A minibinder and its variants against an Algiphilus glutaredoxin family protein

The surface covered by this binder consisted mostly of loops, with exposed backbone, small hydrophobic patches and some charged side chains, alongside part of a helix and a strand. It belonged to a glutaredoxin family protein from Algiphilus, and the binder was a helical miniprotein of 63 residues. All structures and binding effects described here were computed, not measured.

Target sequence, possibly a single domain of the protein: MNGPCLLTRPGCDLCDEFHAEWHAAFPGIELPRLNVDRDPALRQRFGGTIPVLLDESDREVCRVCFDRLACEPLAVRMGRDS

Starting binder sequence: QSPIAIKVKAAYKNDPKFRALLKKEFPALSDDTLRRIFTSDSPSDTRIAVFLYKKVLAKEAAQ

The two are predicted to dock like this:
Amino acid sequence: MNGPCLLTRPGCDLCDEFHAEWHAAFPGIELPRLNVDRDPALRQRFGGTIPVLLDESDREVCRVCFDRLACEPLAVRMGRDS
Amino acid sequence: QSPIAIKVKAAYKNDPKFRALLKKEFPALSDDTLRRIFTSDSPSDTRIAVFLYKKVLAKEAAQ
């Protein structure tokens, strides 16, 4: 059972940009980052295509570039539960 | 497809310099991922393709 997270890797500029755009769009709603290289299954599935945003049910919300319309329902739910 | 999406996908298909710049600028994306993004008709992949194309253009303009 996992909460929402952004799948990333250290040194990934696209990942840093996505994370920054999330916090600019949804101030105060923290988006945890998860290093795909620490989990062989995540690395195999996502390691060539990061960042990936997963919701609380491990379903993909969007990937690579920040998509505010796709992210907003998740951010609203996260703000309710925080 | 929108005119920008057509242009972007044609650039990927026809311009090896553009493909090389994509690999250089986006090491987080594998060759297979880039090919899928730029050849897919899905709205999600098309949006990503346009995003990456614009980032490459912005980078070239800054040089």
């Amino acid at each position: 059972m996992n909460g929402p997270c952004l799948l990333t890797r250290p040194g990934c500029d696209l990942c840093d940009e996505f994370h920054a755009e999330w916090h600019a769009a949804f101030p105060g709603i923290e988006l945890p980052r998860l290093n795909v290289d620490r989990d062989p299954a995540l690395r195999q599935r996502f390691g060539g295509t990061i960042p990936v945003l997963l919701d609380e049910s491990d379903r993909e919300v969007c990937r690579v570039c920040f998509d505010r319309l796709a992210c907003e329902p998740l951010a609203v739910r996260m703000g309710r539960d925080s | 497809q929108s005119p920008i999406a057509i242009k972007v996908k044609a650039a990927y298909k026809n311009d090896p310099k553009f493909r090389a710049l994509l690999k250089k600028e986006f090491p987080a994306l594998s060759d297979d991922t880039l090919r899928r993004i730029f050849t897919s008709d899905s709205p999600s992949d098309t949006r990503i393709a346009v995003f990456l194309y614009k980032k490459v253009l912005a980078k070239e303009a800054a040089q």

Each step edited the best design so far, called the parent, and was judged against it. Target residues are labelled as such, and all others belong to the binder.

1. R47I was expected to weaken binding greatly. In the parent, R47 on helix 4 hydrogen-bonded to the backbone of target F66 and lay against target D67, forming a salt bridge. Isoleucine can supply neither polar interaction, which may explain the loss, although the variant could not be placed reliably on the target. The starting design remained the parent.

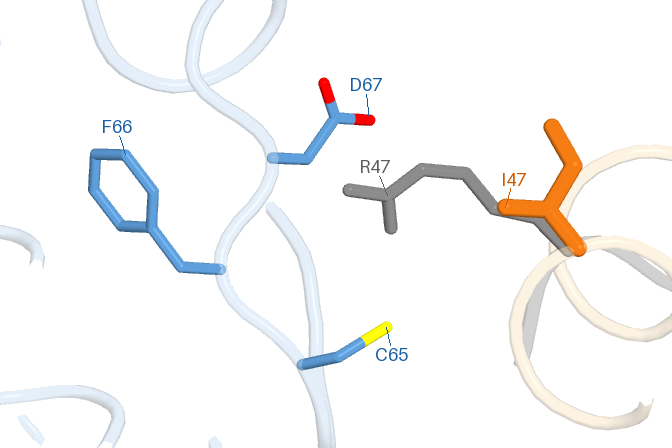
R47I overlaid on the parent's pose near target C65, F66 and D67, with the old side chain gray, the new one orange and target residues blue. The close-ups each come from a single predicted structure, whose polar contacts are dashed; the discussion ignores those that don't recur across predictions.

2. Given S30L, the model expected improved binding. This loop residue rested on target G48 and shared a backbone-to-backbone hydrogen bond with it, both as serine and as leucine. Leucine offers more nonpolar surface, but the unchanged contacts did not explain the gain. S30L was carried forward.

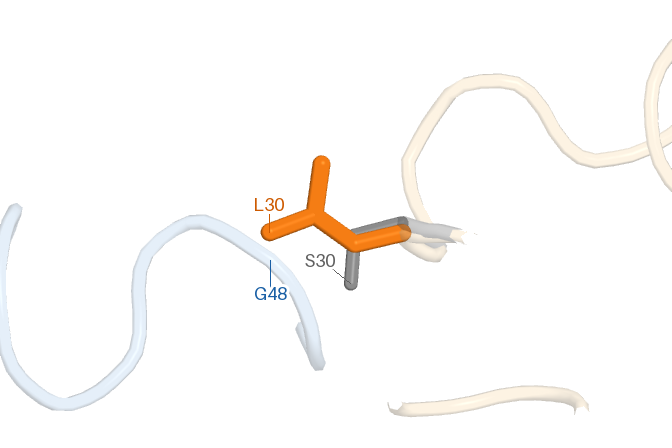
S30L beside target G48.

3. A28F/R36E, applied to this parent, was predicted to yield a tighter binder. In the loop, A28 had only grazed the target, whereas the phenylalanine ring lay against target R9, G11, C12 and I50. On helix 3, R36 had held a positive charge near target R63, and glutamate turned that likely repulsion into a salt bridge. L29 lost its contact with target L14. Either edit could have supplied the gain, and both were kept.

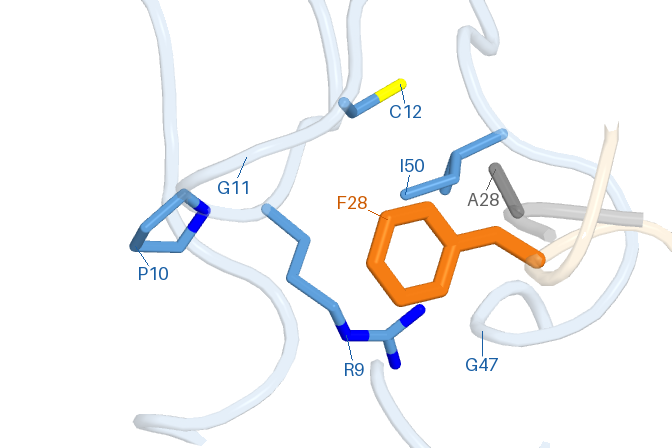
A28F among target R9, G11, C12 and I50.

4. The computed outcome of F28S was a complex of about the same stability. Serine gave up the ring's contacts with target R9, G11 and C12, but stayed against target I50 and hydrogen-bonded to its backbone, while L29 returned to target L14. These gains may have offset the lost packing. The parent kept F28.

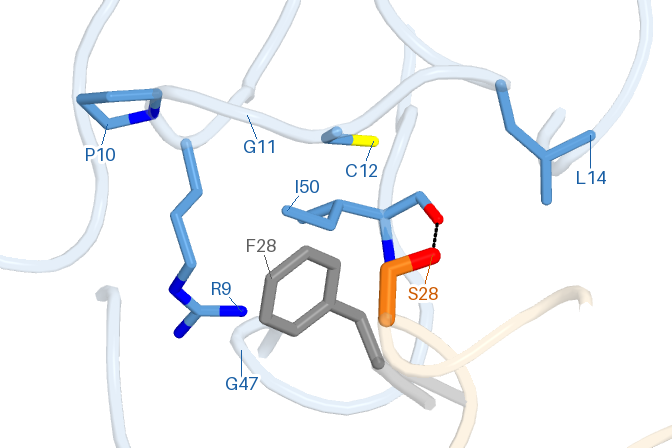
F28S with target R9, G11, C12, L14 and I50.

5. If the binder took on I37V, its predicted engagement with the target was preserved. I37 on helix 3 only skirted target R63 and V64, so a shorter side chain probably had little to lose. The salt bridge from R47 to target D67 also disappeared, at no evident cost. The edit was not kept.

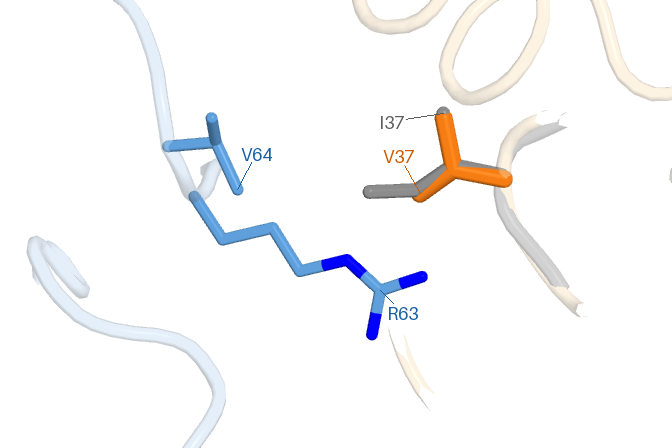
I37V near target R63 and V64.

6. L52S/K55Y was expected to weaken binding sharply. On helix 4, K55 had rested on target L14 and formed a salt bridge with target E17. Tyrosine touched both, but offered a neutral hydrogen bond in place of the charge pair. Serine lost the light contact of L52 with target L14 and V64, and the bridge from E36 to target R63 also went. Lost charge pairing or lost hydrophobic bulk could have been responsible, and the parent stood.

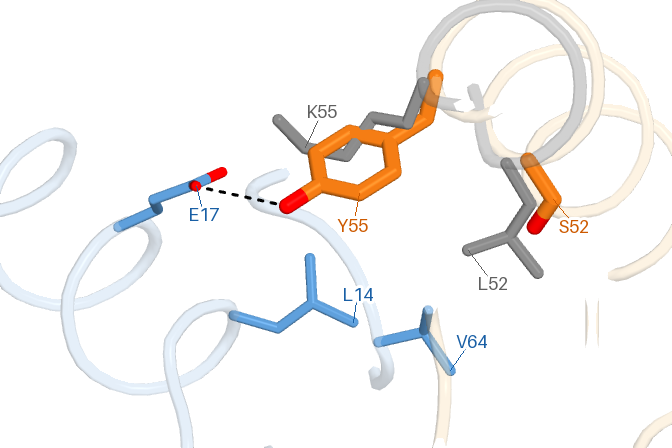
L52S/K55Y with target L14, E17 and V64.

7. Given F28S/F51K, the model expected essentially unaltered binding. This time S28 made only glancing contact. On helix 4, K51 left target L14, stayed on target C65 and took over the hydrogen bond to the backbone of target F66 from R47, which also stopped packing against target D67. L29 now met target L14 and L52 met target C65, so the interface seemed to compensate by redistributing its contacts. Neither edit was kept.

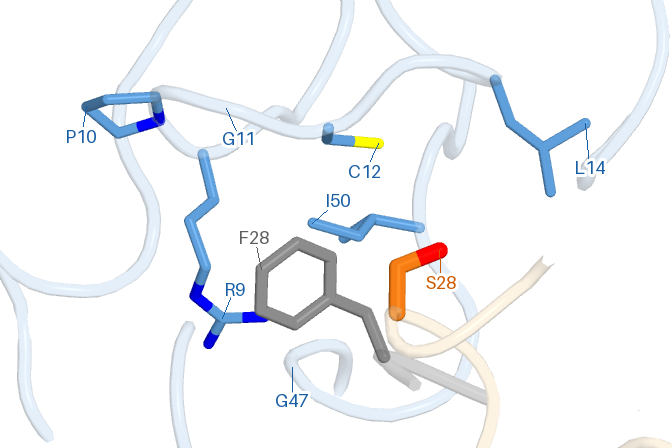
F28S near target C12, L14, G47 and I50.

8. I37M/R47F was predicted to yield a far looser binder. Methionine settled against target R63 and V64, but F47 exchanged the arginine's interactions with target F66 and D67 for nonpolar contact with target C65. E36 lost its bridge to target R63 as well. Read alongside step 1, this suggested that a hydrophobic residue suited position 47 poorly, although I37M was never tested alone. The parent was retained.

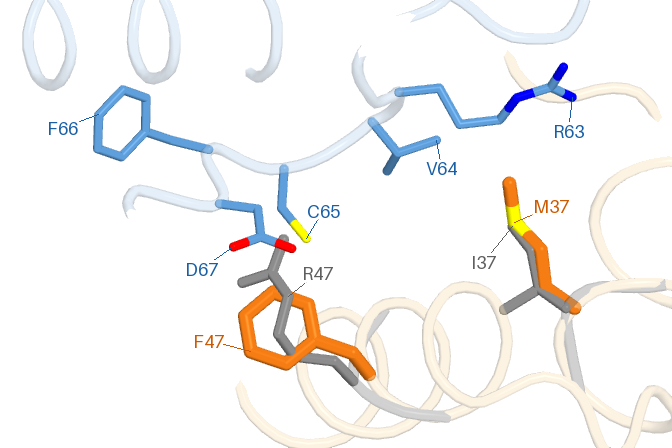
I37M/R47F along target R63 through D67.

9. The modelled outcome of F28H/I48F was a strongly destabilized complex. Histidine touched target I50 and bonded to its backbone, much as serine had without penalty in step 4, so suspicion fell on I48F in helix 4. The larger ring left target R63 and V64 and lay on target C65 and D67. T33 and R47 lost their hydrogen bonds to the backbone of target G48 and F66, respectively, and new contacts from I37, S44 and L52 apparently did not compensate. Both edits were dropped.

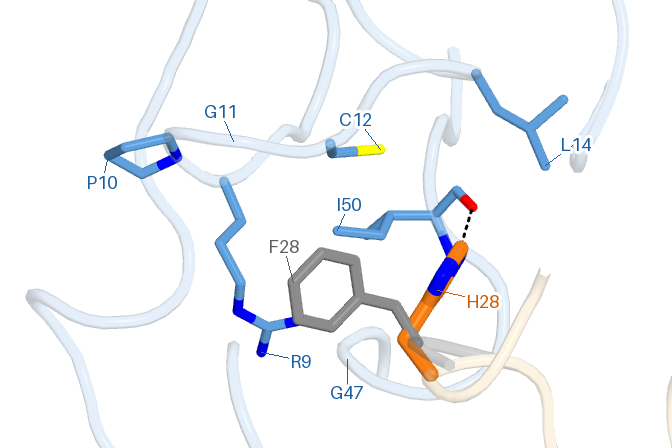
F28H with target R9, G11, C12 and I50.

10. If the binder took on V8A/E25Y, its engagement was predicted to be enhanced. Neither position 8 on helix 1 nor position 25 on helix 2 touched the target consistently, before or after, and K55 lost its packing against target L14. The contacts therefore did not explain the gain, though an effect on the binder's own fold was conceivable. Both edits were carried forward.

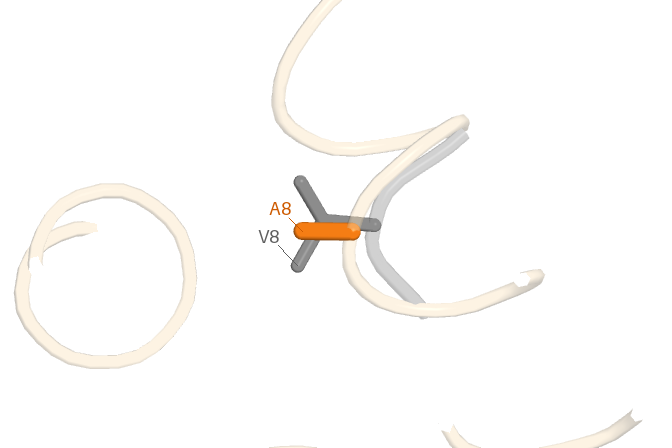
V8A, with no target residue near enough to be drawn.

11. L29N/T33H was expected to weaken binding. L29 in the loop had lain against target T49 and V64. Asparagine kept the former and hydrogen-bonded to the backbone of target I50, but lost the valine. On helix 3, histidine still touched target T49 but lacked the threonine's hydrogen bond to the backbone of target G48. These losses seemed to outweigh the gains, which included a backbone bond between F28 and target T49. The parent stood.

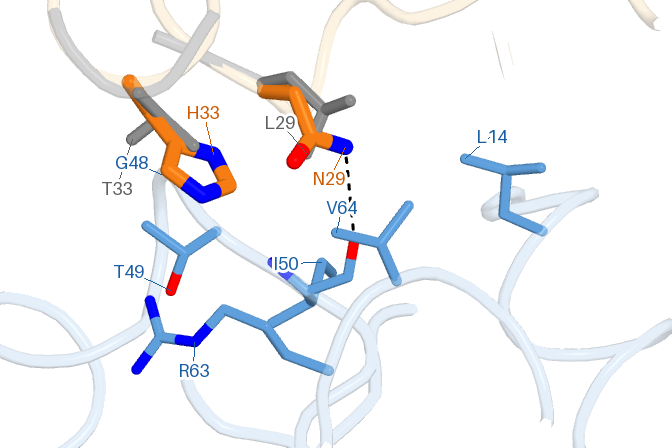
L29N/T33H among target G48, T49, I50 and V64.

12. Given F51Y, the model expected binding to stay much the same. The ring remained on target C65 and its new hydroxyl reached target E17, while contact with target L14 passed to L52. I48 also gained contact with target C65. The exchange appeared roughly even, and the parent kept F51.

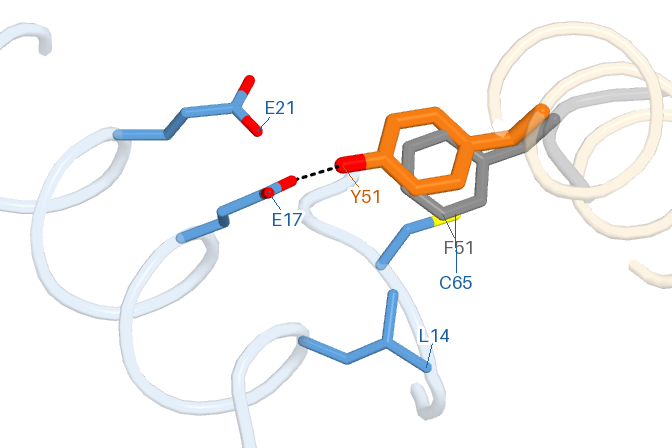
F51Y with target L14, E17, E21 and C65.

13. F26Y/F28Y yielded a binder predicted to be about equivalent to the parent. In the loop, Y26 rested on target L14 as phenylalanine had. Y28 kept target C12 and I50 and traded target R9 for packing and a backbone hydrogen bond at target L14, while L29 lost target V64. The hydroxyls seemed to be accommodated without net benefit, and neither edit was kept.

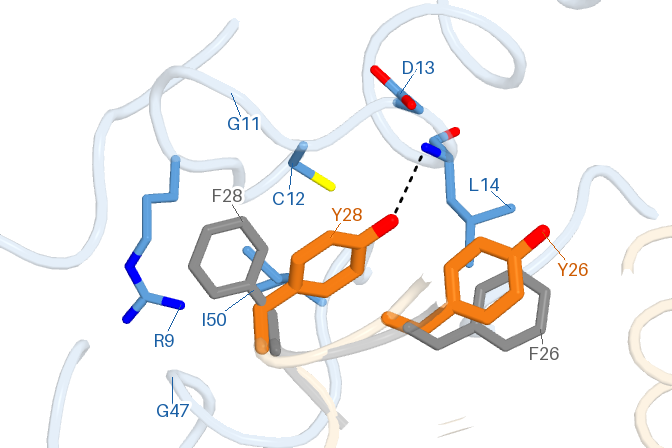
F26Y/F28Y near target R9, C12, L14 and I50.

14. The computed outcome of F51K was a complex of roughly unchanged stability. As in step 7, lysine stayed on target C65 and replaced R47 as the donor to the backbone of target F66, and R47 stopped packing against target D67. L29 and L52 covered target L14, and L52 also met target C65, which may explain why the ring was dispensable. The parent stayed as it was.

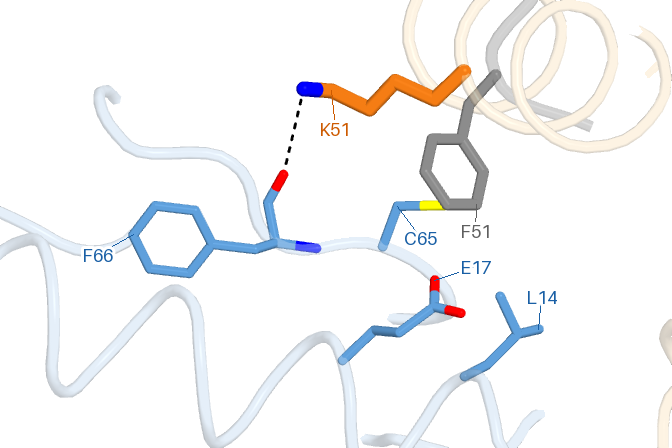
F51K with target L14, E17, C65 and F66.

15. If the binder took on L30R/L52R, its engagement was predicted to be severely impaired. In the parent, L30 lay on target G48 and L52 on target V64. The variant had no dependable pose, so its contacts could not be read. A charge beside the nonpolar valine was a plausible cause, but L30R may also have contributed. Both edits were dropped.

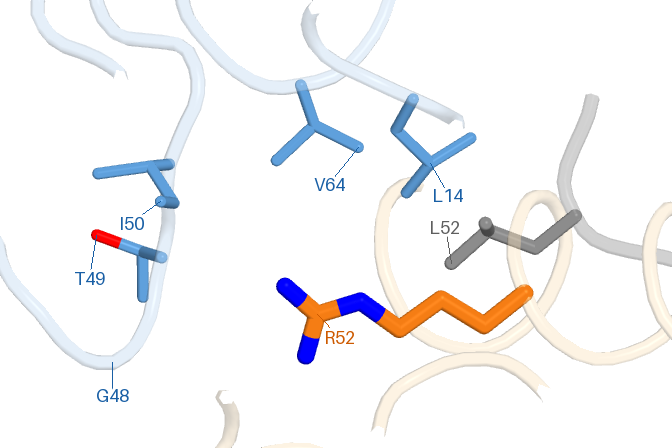
L52R with target L14, I50 and V64.

16. L29S/T33S was expected to reduce binding. Both serines only brushed target G48 and T49, giving up the leucine's packing against target T49 and V64 and the threonine's packing and hydrogen bond. Serine retains a hydroxyl, so threonine's methyl group may have helped to position that bond. F28 gained target G11 and F51 gained target V64, apparently too little in return, and the parent was retained.

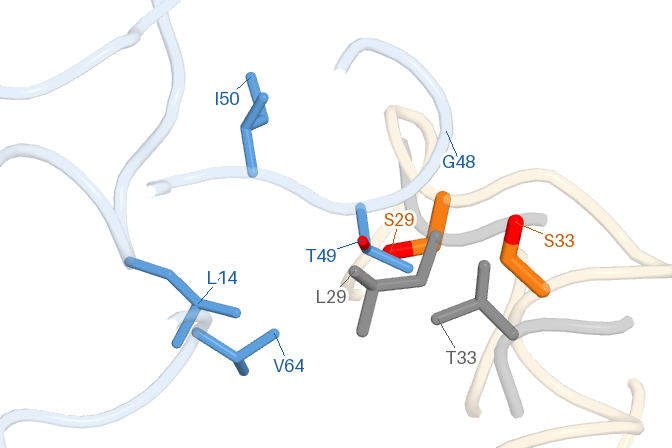
L29S/T33S near target G48, T49 and V64.

17. Given L29Y/L52K, the model expected greatly diminished binding. Both leucines had touched target V64, and the variant could not be positioned with any certainty. A bulky ring and a charged side chain may have fitted that hydrophobic spot poorly, though their effects could not be separated. Neither edit was kept.

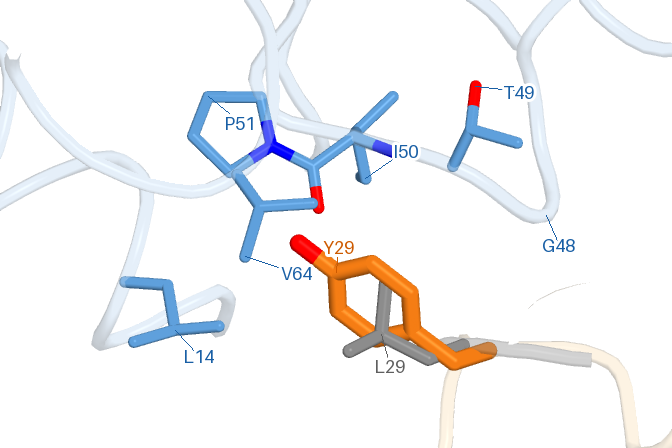
L29Y overlaid on the parent's pose near target L14, T49, I50 and V64.

The best design overall came from step 10 and carried V8A/E25Y/A28F/S30L/R36E. It was predicted to bind far better than the starting design, and its interface was modelled with confidence.

Final binder sequence: QSPIAIKAKAAYKNDPKFRALLKKYFPFLLDDTLREIFTSDSPSDTRIAVFLYKKVLAKEAAQ

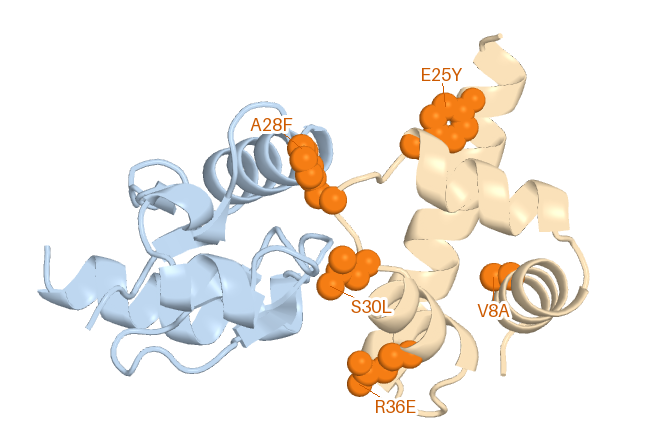
The whole final complex, with the target pale blue, the binder pale orange and side chains that differ from the start as orange spheres.

Taken together, the predictions favored a binder that covered the target's hydrophobic patches and hydrogen-bonded to its exposed loop backbone. In the final model, F26 and F51 covered target L14, while L29, I48 and L52 gathered around target V64, where aliphatic side chains appeared to fit best. The L30 backbone and T33 bonded to target G48, and R47 bonded to the backbone of target F66, a role that lysine at position 51 could take over. Leucine was preferred to serine at position 30.

The predictions also favored complementary charges, with K55 facing target E17 and an acidic side chain near target R63. That partner was E36 when first introduced, but D45 in the final model. Other positions allowed more freedom: phenylalanine, tyrosine or serine served at 28, and phenylalanine, tyrosine or lysine at 51.

The clearest thing to avoid was a hydrophobic replacement for R47. The predictions also disfavored variants with a polar or charged residue at 52, an aromatic ring at 48, or replacements for L29 and T33, although each of those lessons rested on paired edits.